Tuning a minibinder against a bacterial DNA polymerase

The starting design is a 66-residue helical minibinder that lays its second and third helices, and the loop between them, against a mostly helical face of its target. That target is a bacterial DNA-directed DNA polymerase, possibly just one domain of it. Nothing here comes from an assay: every structure and every effect on binding is a model's prediction.

Target sequence: MKIVVIHGEDNVKSRNRLEEVLTRVKYKGYDLIKVAGKKVNLTETTRAQSLFGQKQLFVLDEPDVADFGEFIKDQGEISDASIIAYFGKEVGRLTLKYLPKGAKVEKFDIPHKLWAFLDSFYPGNGQASLRILHEALVGNPIEMILALLARHVRDLYWVASEPKTFSSPPWRVSKLKRQADKFSKKHQQKVTAFLAQADFKSKTGQADLLTSLDLLIIKELE

Starting binder sequence: MIEKEFEKRFREDAKELKKDGEEFAYAESFFFTMFTMPDSRGESFSFKALERLLRDFLEAWRSLNQ

On the binder's helix 2, Y26 reaches target D199, F200 and K203, while F30 rests on target L195 and A196. The loop crosses target W158 and E162, and helix 3 runs along the target from Y157 to Q197. Each trial adds changes to the best design so far and is compared with it.

Trial 1 makes F35I and A49V. F35, on helix 2, lies against target R154 and T192, and A49, on helix 3, touches target E162. Where is this variant predicted to land relative to the starting design?

Result: Far above it, and both changes carry forward. I35 keeps the same partners, while V49 adds target Y157 and S161. Binder F30 gains target L146, A150 and D199, although binder M34 loses its earlier contacts. Valine may fill space that alanine leaves empty, and the smaller isoleucine may let helix 2 settle, but their effects cannot be separated.

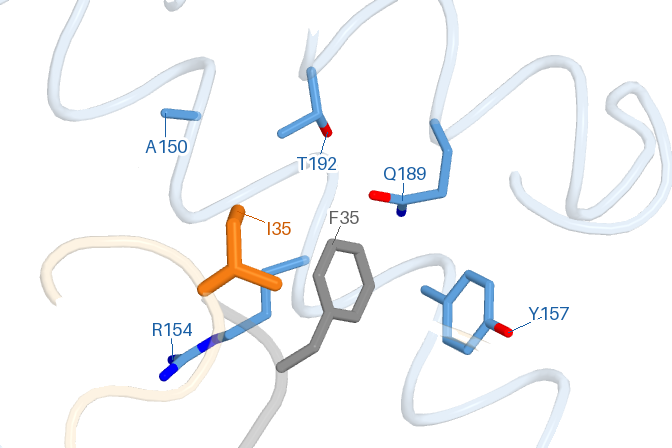
F35I near target R154 and T192, with the old side chain in gray, the new one in orange and target residues in blue. Dashes in these pictures mark polar contacts in a single prediction; the text follows the consensus of the predictions, so the two can differ.

Trial 2 makes M34L and F45M. M34, on helix 2, now touches target A147, and F45, in the loop, lies on target R154 and W158. In which direction is the pair expected to push binding?

Result: Upward, and both changes stay. L34 nestles against target A150, R151 and R154, with a backbone hydrogen bond to R154. M45 keeps target W158, while binder I35 loses its contacts. Leucine plausibly suits the surface formed by alanine and the greasy stems of the arginines, though M45 may share the credit.

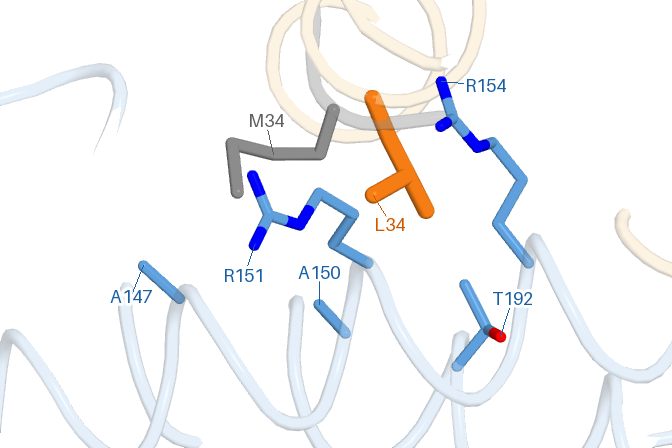
M34L beside target A147, A150, R151 and R154.

Trial 3 makes Y26L and S44E. Y26 hydrogen bonds to target D199 and K203 and leans on F200, while S44, in the loop, only grazes target W158 and E162. Would switching to this variant improve predicted binding?

Result: No, it is a large setback. L26 retains only target F200, and E44 stays at the fringe. The likelier cause is position 26, since leucine has neither the reach nor the hydroxyl to engage the charged pair.

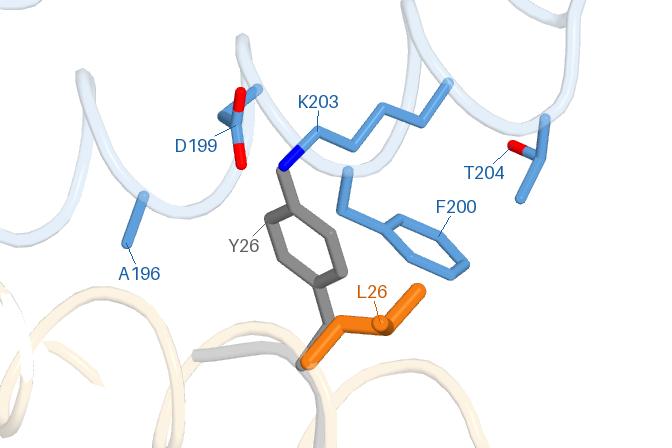
Y26L beside target D199, F200 and K203.

Trial 4 makes F30S and R41V. F30 sits among target L146, A150, L195, A196 and D199, and R41, in the loop, touches target S167. Do these changes reduce the binder's predicted affinity?

Result: Yes, sharply, and the model can no longer place the binder with confidence. A small polar serine would leave the mostly hydrophobic pocket around F30 empty, which is probably the main problem.

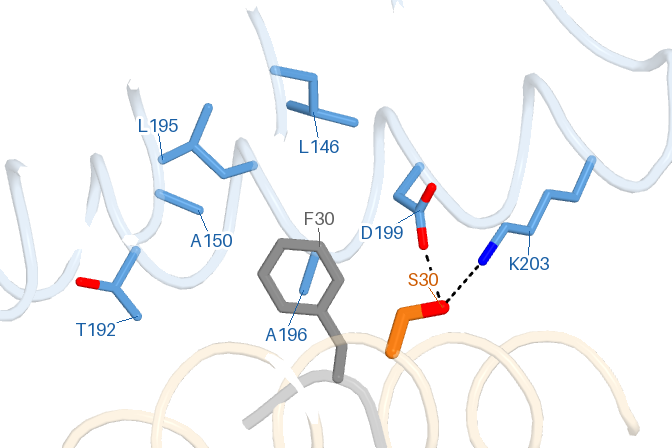
F30S among target L146, A150, L195 and A196.

Trial 5 makes S44H and L53T. S44 brushes target W158 and E162, while L53, on helix 3, contacts target Y157 and Q189. Compared with the best design so far, has modelled binding improved?

Result: No, it is on a par, and neither change is kept. H44 remains marginal, and T53 stays against target Y157 while hydrogen bonding to Q189. That polar contact may offset the lost hydrophobic surface.

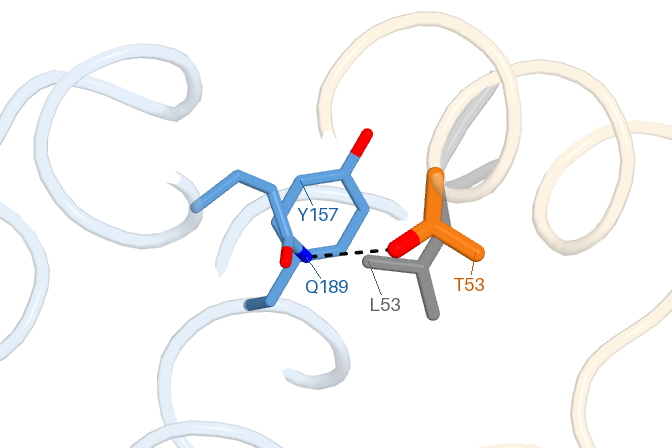
L53T beside target Y157 and Q189.

Trial 6 makes D39E and A60H. D39, in the loop, forms salt bridges with target R151 and R154, close to the like-charged D155. A60, on helix 3, sits against target Q189 and K190. Does this pair lower the computed affinity?

Result: Yes, it seems to fall steeply, and no reliable bound arrangement emerges. Histidine may be too bulky for alanine's spot, or the longer glutamate may misplace its charge. Without a trustworthy structure, both remain guesses.

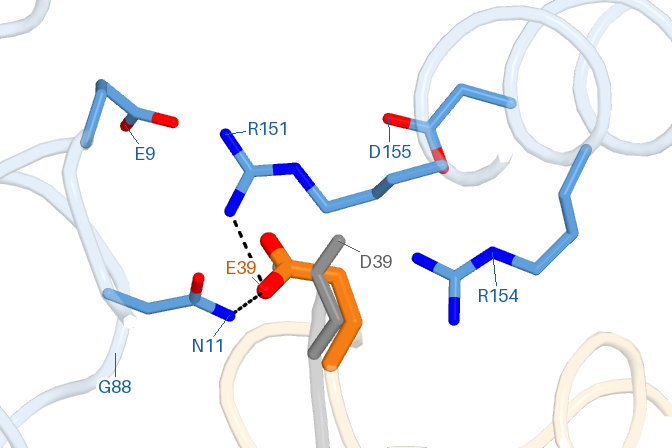
D39E near target R151, R154 and D155.

Trial 7 makes E22I, M37I, V49T and W61V. E22, on helix 2, touches target F200, and M37, in the loop, touches target R151. On helix 3, V49 meets target S161 and E162, and W61 covers target A193 and Q197. Where does the prediction put this variant relative to the best design so far?

Result: Below it. I22 keeps target F200, I37 trades target R151 for a backbone hydrogen bond to R154, and T49 hydrogen bonds to target E162. V61 hardly reaches target A193, so losing tryptophan's broad surface is one plausible cost.

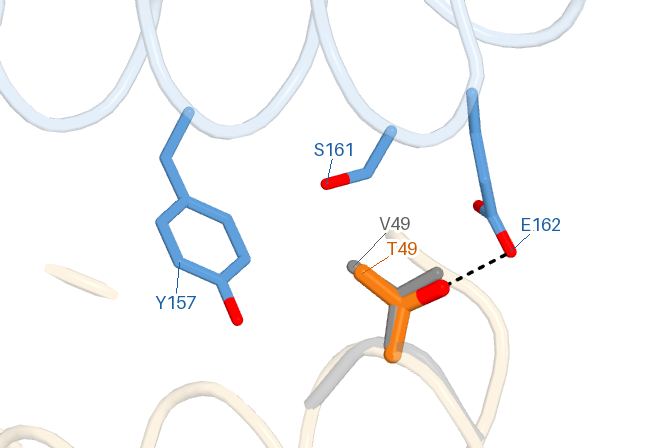
V49T beside target Y157, S161 and E162.

Trial 8 makes F30S, E43K, D56Y and F57R. F30 occupies its pocket, and E43, in the loop, skims target T165. On helix 3, D56 hydrogen bonds to target Y157, and F57 lies on target T192 and A193. Which way should these changes push binding, according to the model?

Result: Far downward, with the binder's placement left uncertain. Both variants carrying S30 behave this way, which points to the emptied pocket, although putting arginine on a largely nonpolar patch could also hurt.

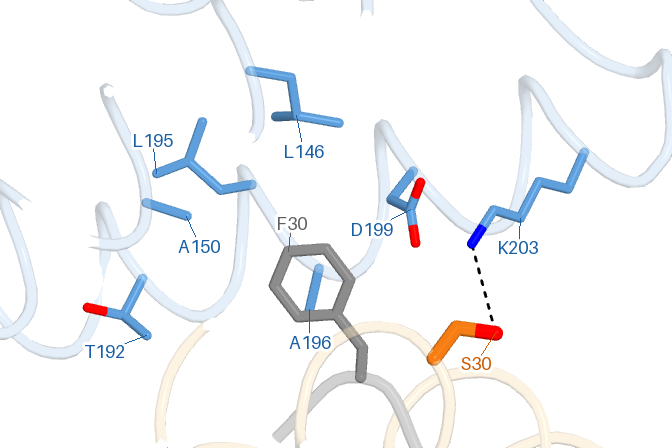
F30S with target L146, A150, T192, L195 and A196.

Trial 9 makes E23L and F30Y. E23, on helix 2, hydrogen bonds to target Q197 and touches F200, while F30 spans its pocket from target L146 to D199. Would adopting this variant improve predicted binding?

Result: No, it is a major step back. L23 keeps target F200 without the hydrogen bond, and Y30 contacts only target A196. The pocket seems to have no place for an added hydroxyl, though E23L may contribute.

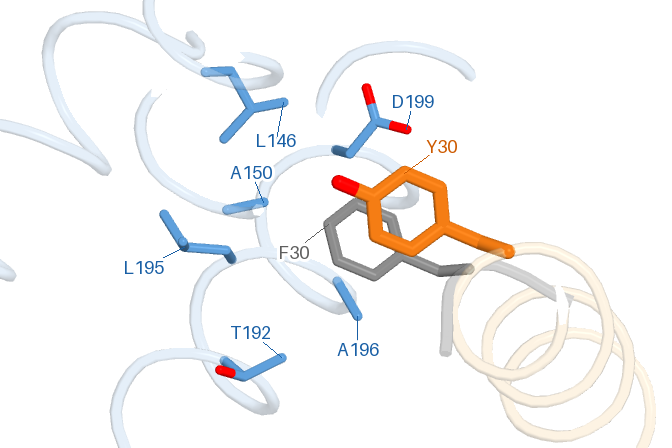
F30Y among target L146, A150, L195 and A196.

Trial 10 makes E23R and P38S. E23 hydrogen bonds to target Q197, and P38, in the loop, has a backbone hydrogen bond with target N11. Do these changes reduce the expected affinity?

Result: Yes, they reduce it. R23 still touches target F200 but drops the hydrogen bond, and S38 makes no lasting contact. Arginine may be unwelcome near target K201, and removing proline may loosen the loop.

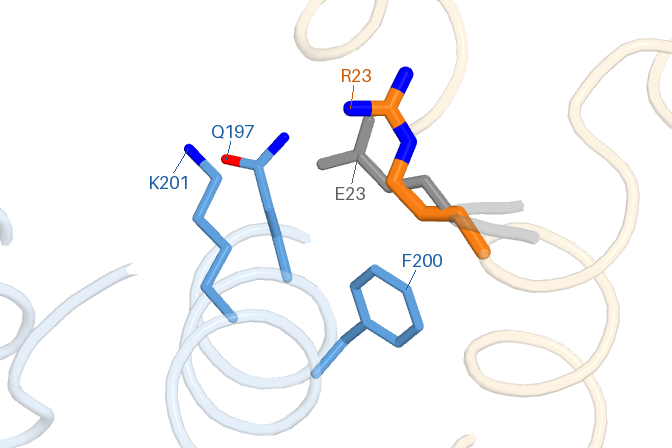
E23R beside target Q197, F200 and K201.

Trial 11 makes Y26K, R41V, L53F and W61V. Y26 bonds to target D199 and K203, R41 touches target S167, L53 meets target Y157 and Q189, and W61 covers target A193 and Q197. Is binding predicted to improve over the best design so far?

Result: No, it declines greatly. K26 keeps only target F200, and V61 only target A193. V41 still touches target S167, and F53 adds target R154. Losing tyrosine's hydrogen bonds again is a likely cost, but the other changes could matter too.

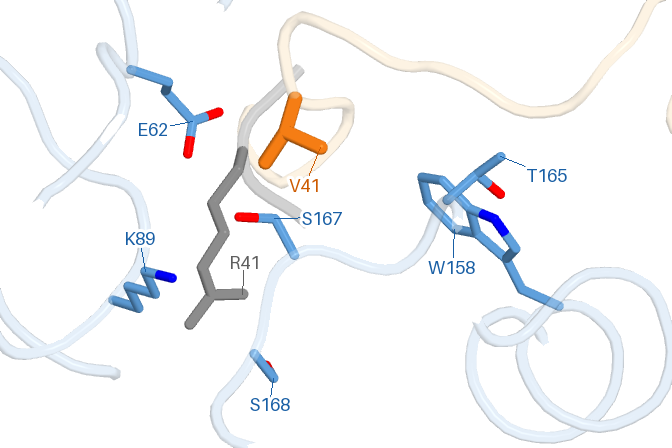
R41V near target K89 and S167.

Trial 12 makes E23R, L34F, D39K and S44Q. E23 bonds to target Q197, L34 rests on target A150, R151 and R154, D39 pairs with those arginines, and S44 lies at the edge of target W158. Does this set lower the modelled affinity?

Result: Yes, affinity seems to decrease. R23 loses its hydrogen bond, F34 shifts to target A147, and K39 leaves the arginines for target F166, as charge repulsion would suggest. Q44 stays peripheral. This drop is milder than in trial 6, hinting that A60H does much of the harm there.

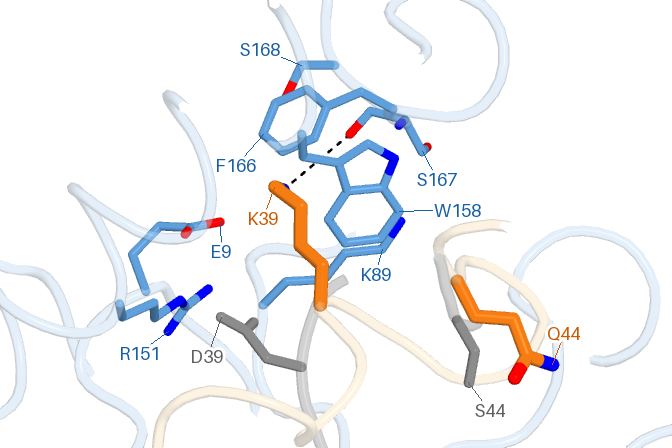
D39K and S44Q near target R151, W158, F166 and S167.

Trial 13 makes R41E, D56E, F57M and S63E. R41 touches target S167, D56 contacts target Y157 and Q189, and F57 lies on target T192 and A193. S63, on helix 3, has no regular partner. Where is this variant predicted to fall relative to the best design so far?

Result: Above it, and all four changes carry forward. E41 forms a salt bridge with target K89, and E63 forms one with target K186. E56 keeps the hydrogen bond to target Y157. M57 touches only target T192, while binder F31 now reaches target T192, A193 and A196. Better charge matching and room for F31 are both plausible reasons, though no change is tested alone.

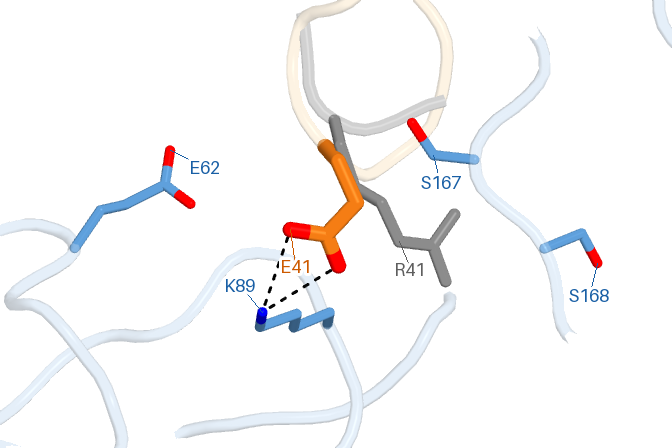
R41E beside target K89 and S167.

Trial 14 makes F31Q, V49N, R52V and L64Y. F31, on helix 2, covers target T192, A193 and A196. On helix 3, V49 meets target Y157 and E162, R52 hydrogen bonds to target Y157 and S161, and L64 touches target A193 and Q197. In which direction does computed binding move?

Result: Steeply downward. Q31 and V52 have no stable contacts, and N49 and Y64 only brush the target. Every changed position loses its grip, so the damage is probably shared.

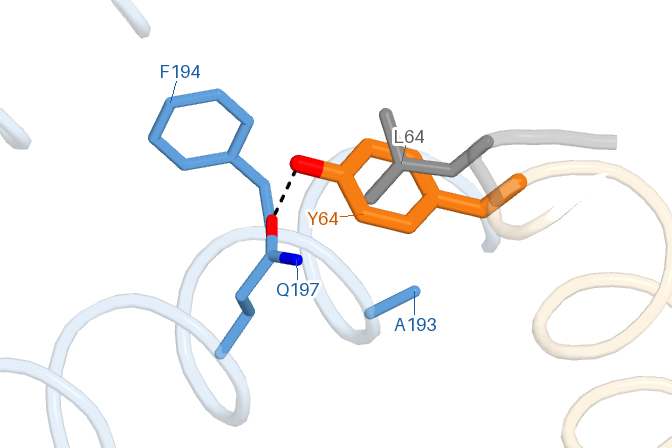
L64Y near target A193, F194 and Q197.

Trial 15 makes Y26F, L34Y, M45S and N65A. Y26 bonds to target D199 and K203, L34 rests on target A150 and R154, and M45 lies on target R154 and W158. N65, on helix 3, hydrogen bonds to target Q197. Would this variant be a predicted improvement?

Result: No, it is a severe setback, and the binder shifts on the target. F26 keeps only target F200, Y34 moves onto target L146, A147 and A150, and S45 and A65 disengage. The larger Y34 may displace helix 2, while F26 suggests that a ring alone cannot replace tyrosine.

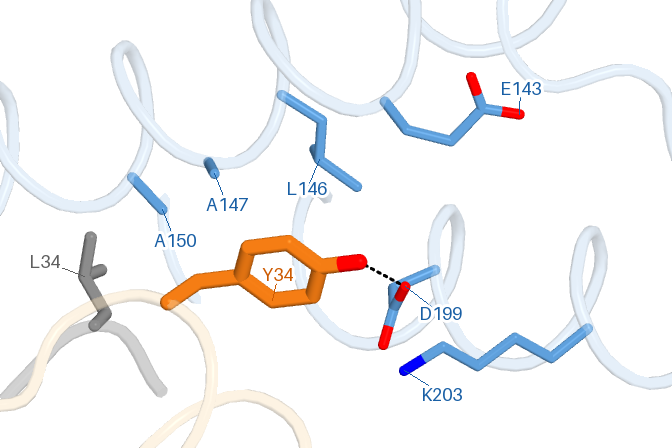
L34Y near target L146, A147 and A150, with the old binder overlaid on the new pose.

Trial 16 makes A27L and L53F. A27, on helix 2, lightly touches target A196, and L53 sits against target Y157 and Q189. Do these changes reduce predicted affinity?

Result: Yes, by a wide margin. Both new residues keep the same partners, but binder F30 loses target L146, and binder F31 loses target T192 and A193. The extra bulk may keep helix 2 from seating closely.

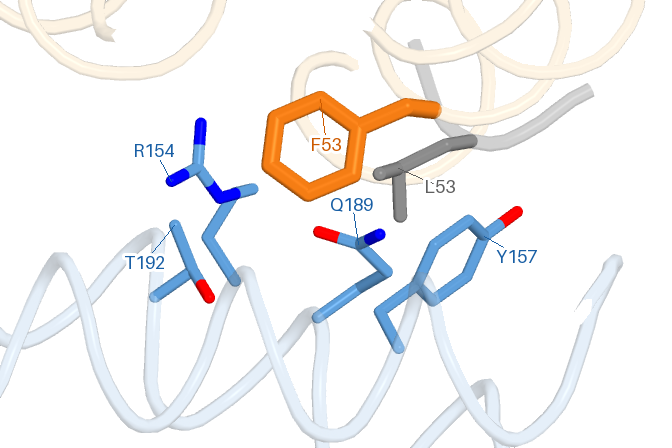
L53F near target R154, Y157, Q189 and T192.

Trial 17 makes T36L and L53F. T36, at the end of helix 2, has no consistent contact, and L53 meets target Y157 and Q189. Compared with the best design so far, has expected binding improved?

Result: No, it has declined heavily. L36 stays off the target, F53 keeps only target Y157, and binder W61 loses target A193. The contacts alone do not explain so large a drop, but every variant with F53 fares badly, suggesting that the ring is too big here.

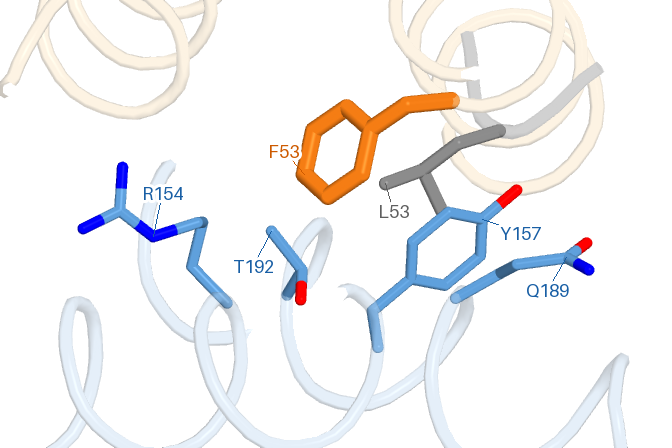
L53F with target Y157 and Q189, flanked by R154 and T192.

The best design overall comes from trial 13 and carries M34L, F35I, R41E, F45M, A49V, D56E, F57M and S63E. It is predicted to bind far better than the start, with a confidently modelled interface.

Final binder sequence: MIEKEFEKRFREDAKELKKDGEEFAYAESFFFTLITMPDSEGESMSFKVLERLLREMLEAWRELNQ

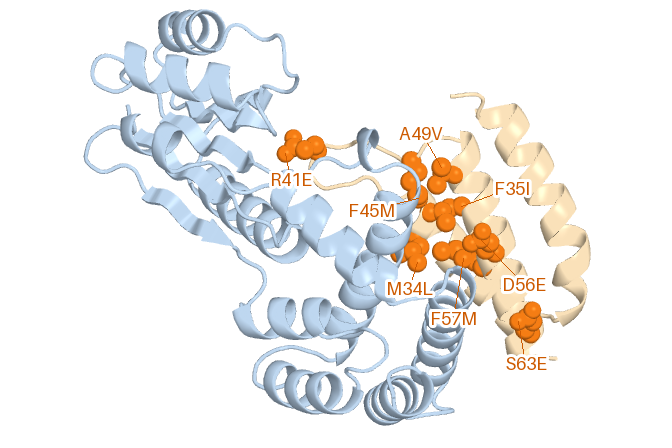
The final complex, with the target in pale blue, the binder in pale orange and side chains that differ from the start as orange spheres.

What does this target want? Since changes always come in groups, the lessons are inferences. The predictions favor a binder anchored by helix 2, with phenylalanine at 30 in the pocket of target L146, A150, L195 and A196, and tyrosine at 26 bonding to target D199 and K203. Phenylalanine at 31 and tryptophan at 61 cover the patch around target A193. Moderately sized hydrophobic side chains suit binder positions 34, 35, 45, 49 and 57, and leucine or threonine suits 53.

Around that core, the predictions favor acidic residues: binder E41 and E63 facing target K89 and K186, E23 and E56 bonding to target Q197 and Y157, and D39 in the loop. They disfavor replacing Y26, shrinking F30 or giving it a hydroxyl, trimming W61, placing positive charge at 23 or 39, and crowding rings into positions 34, 53 or 60.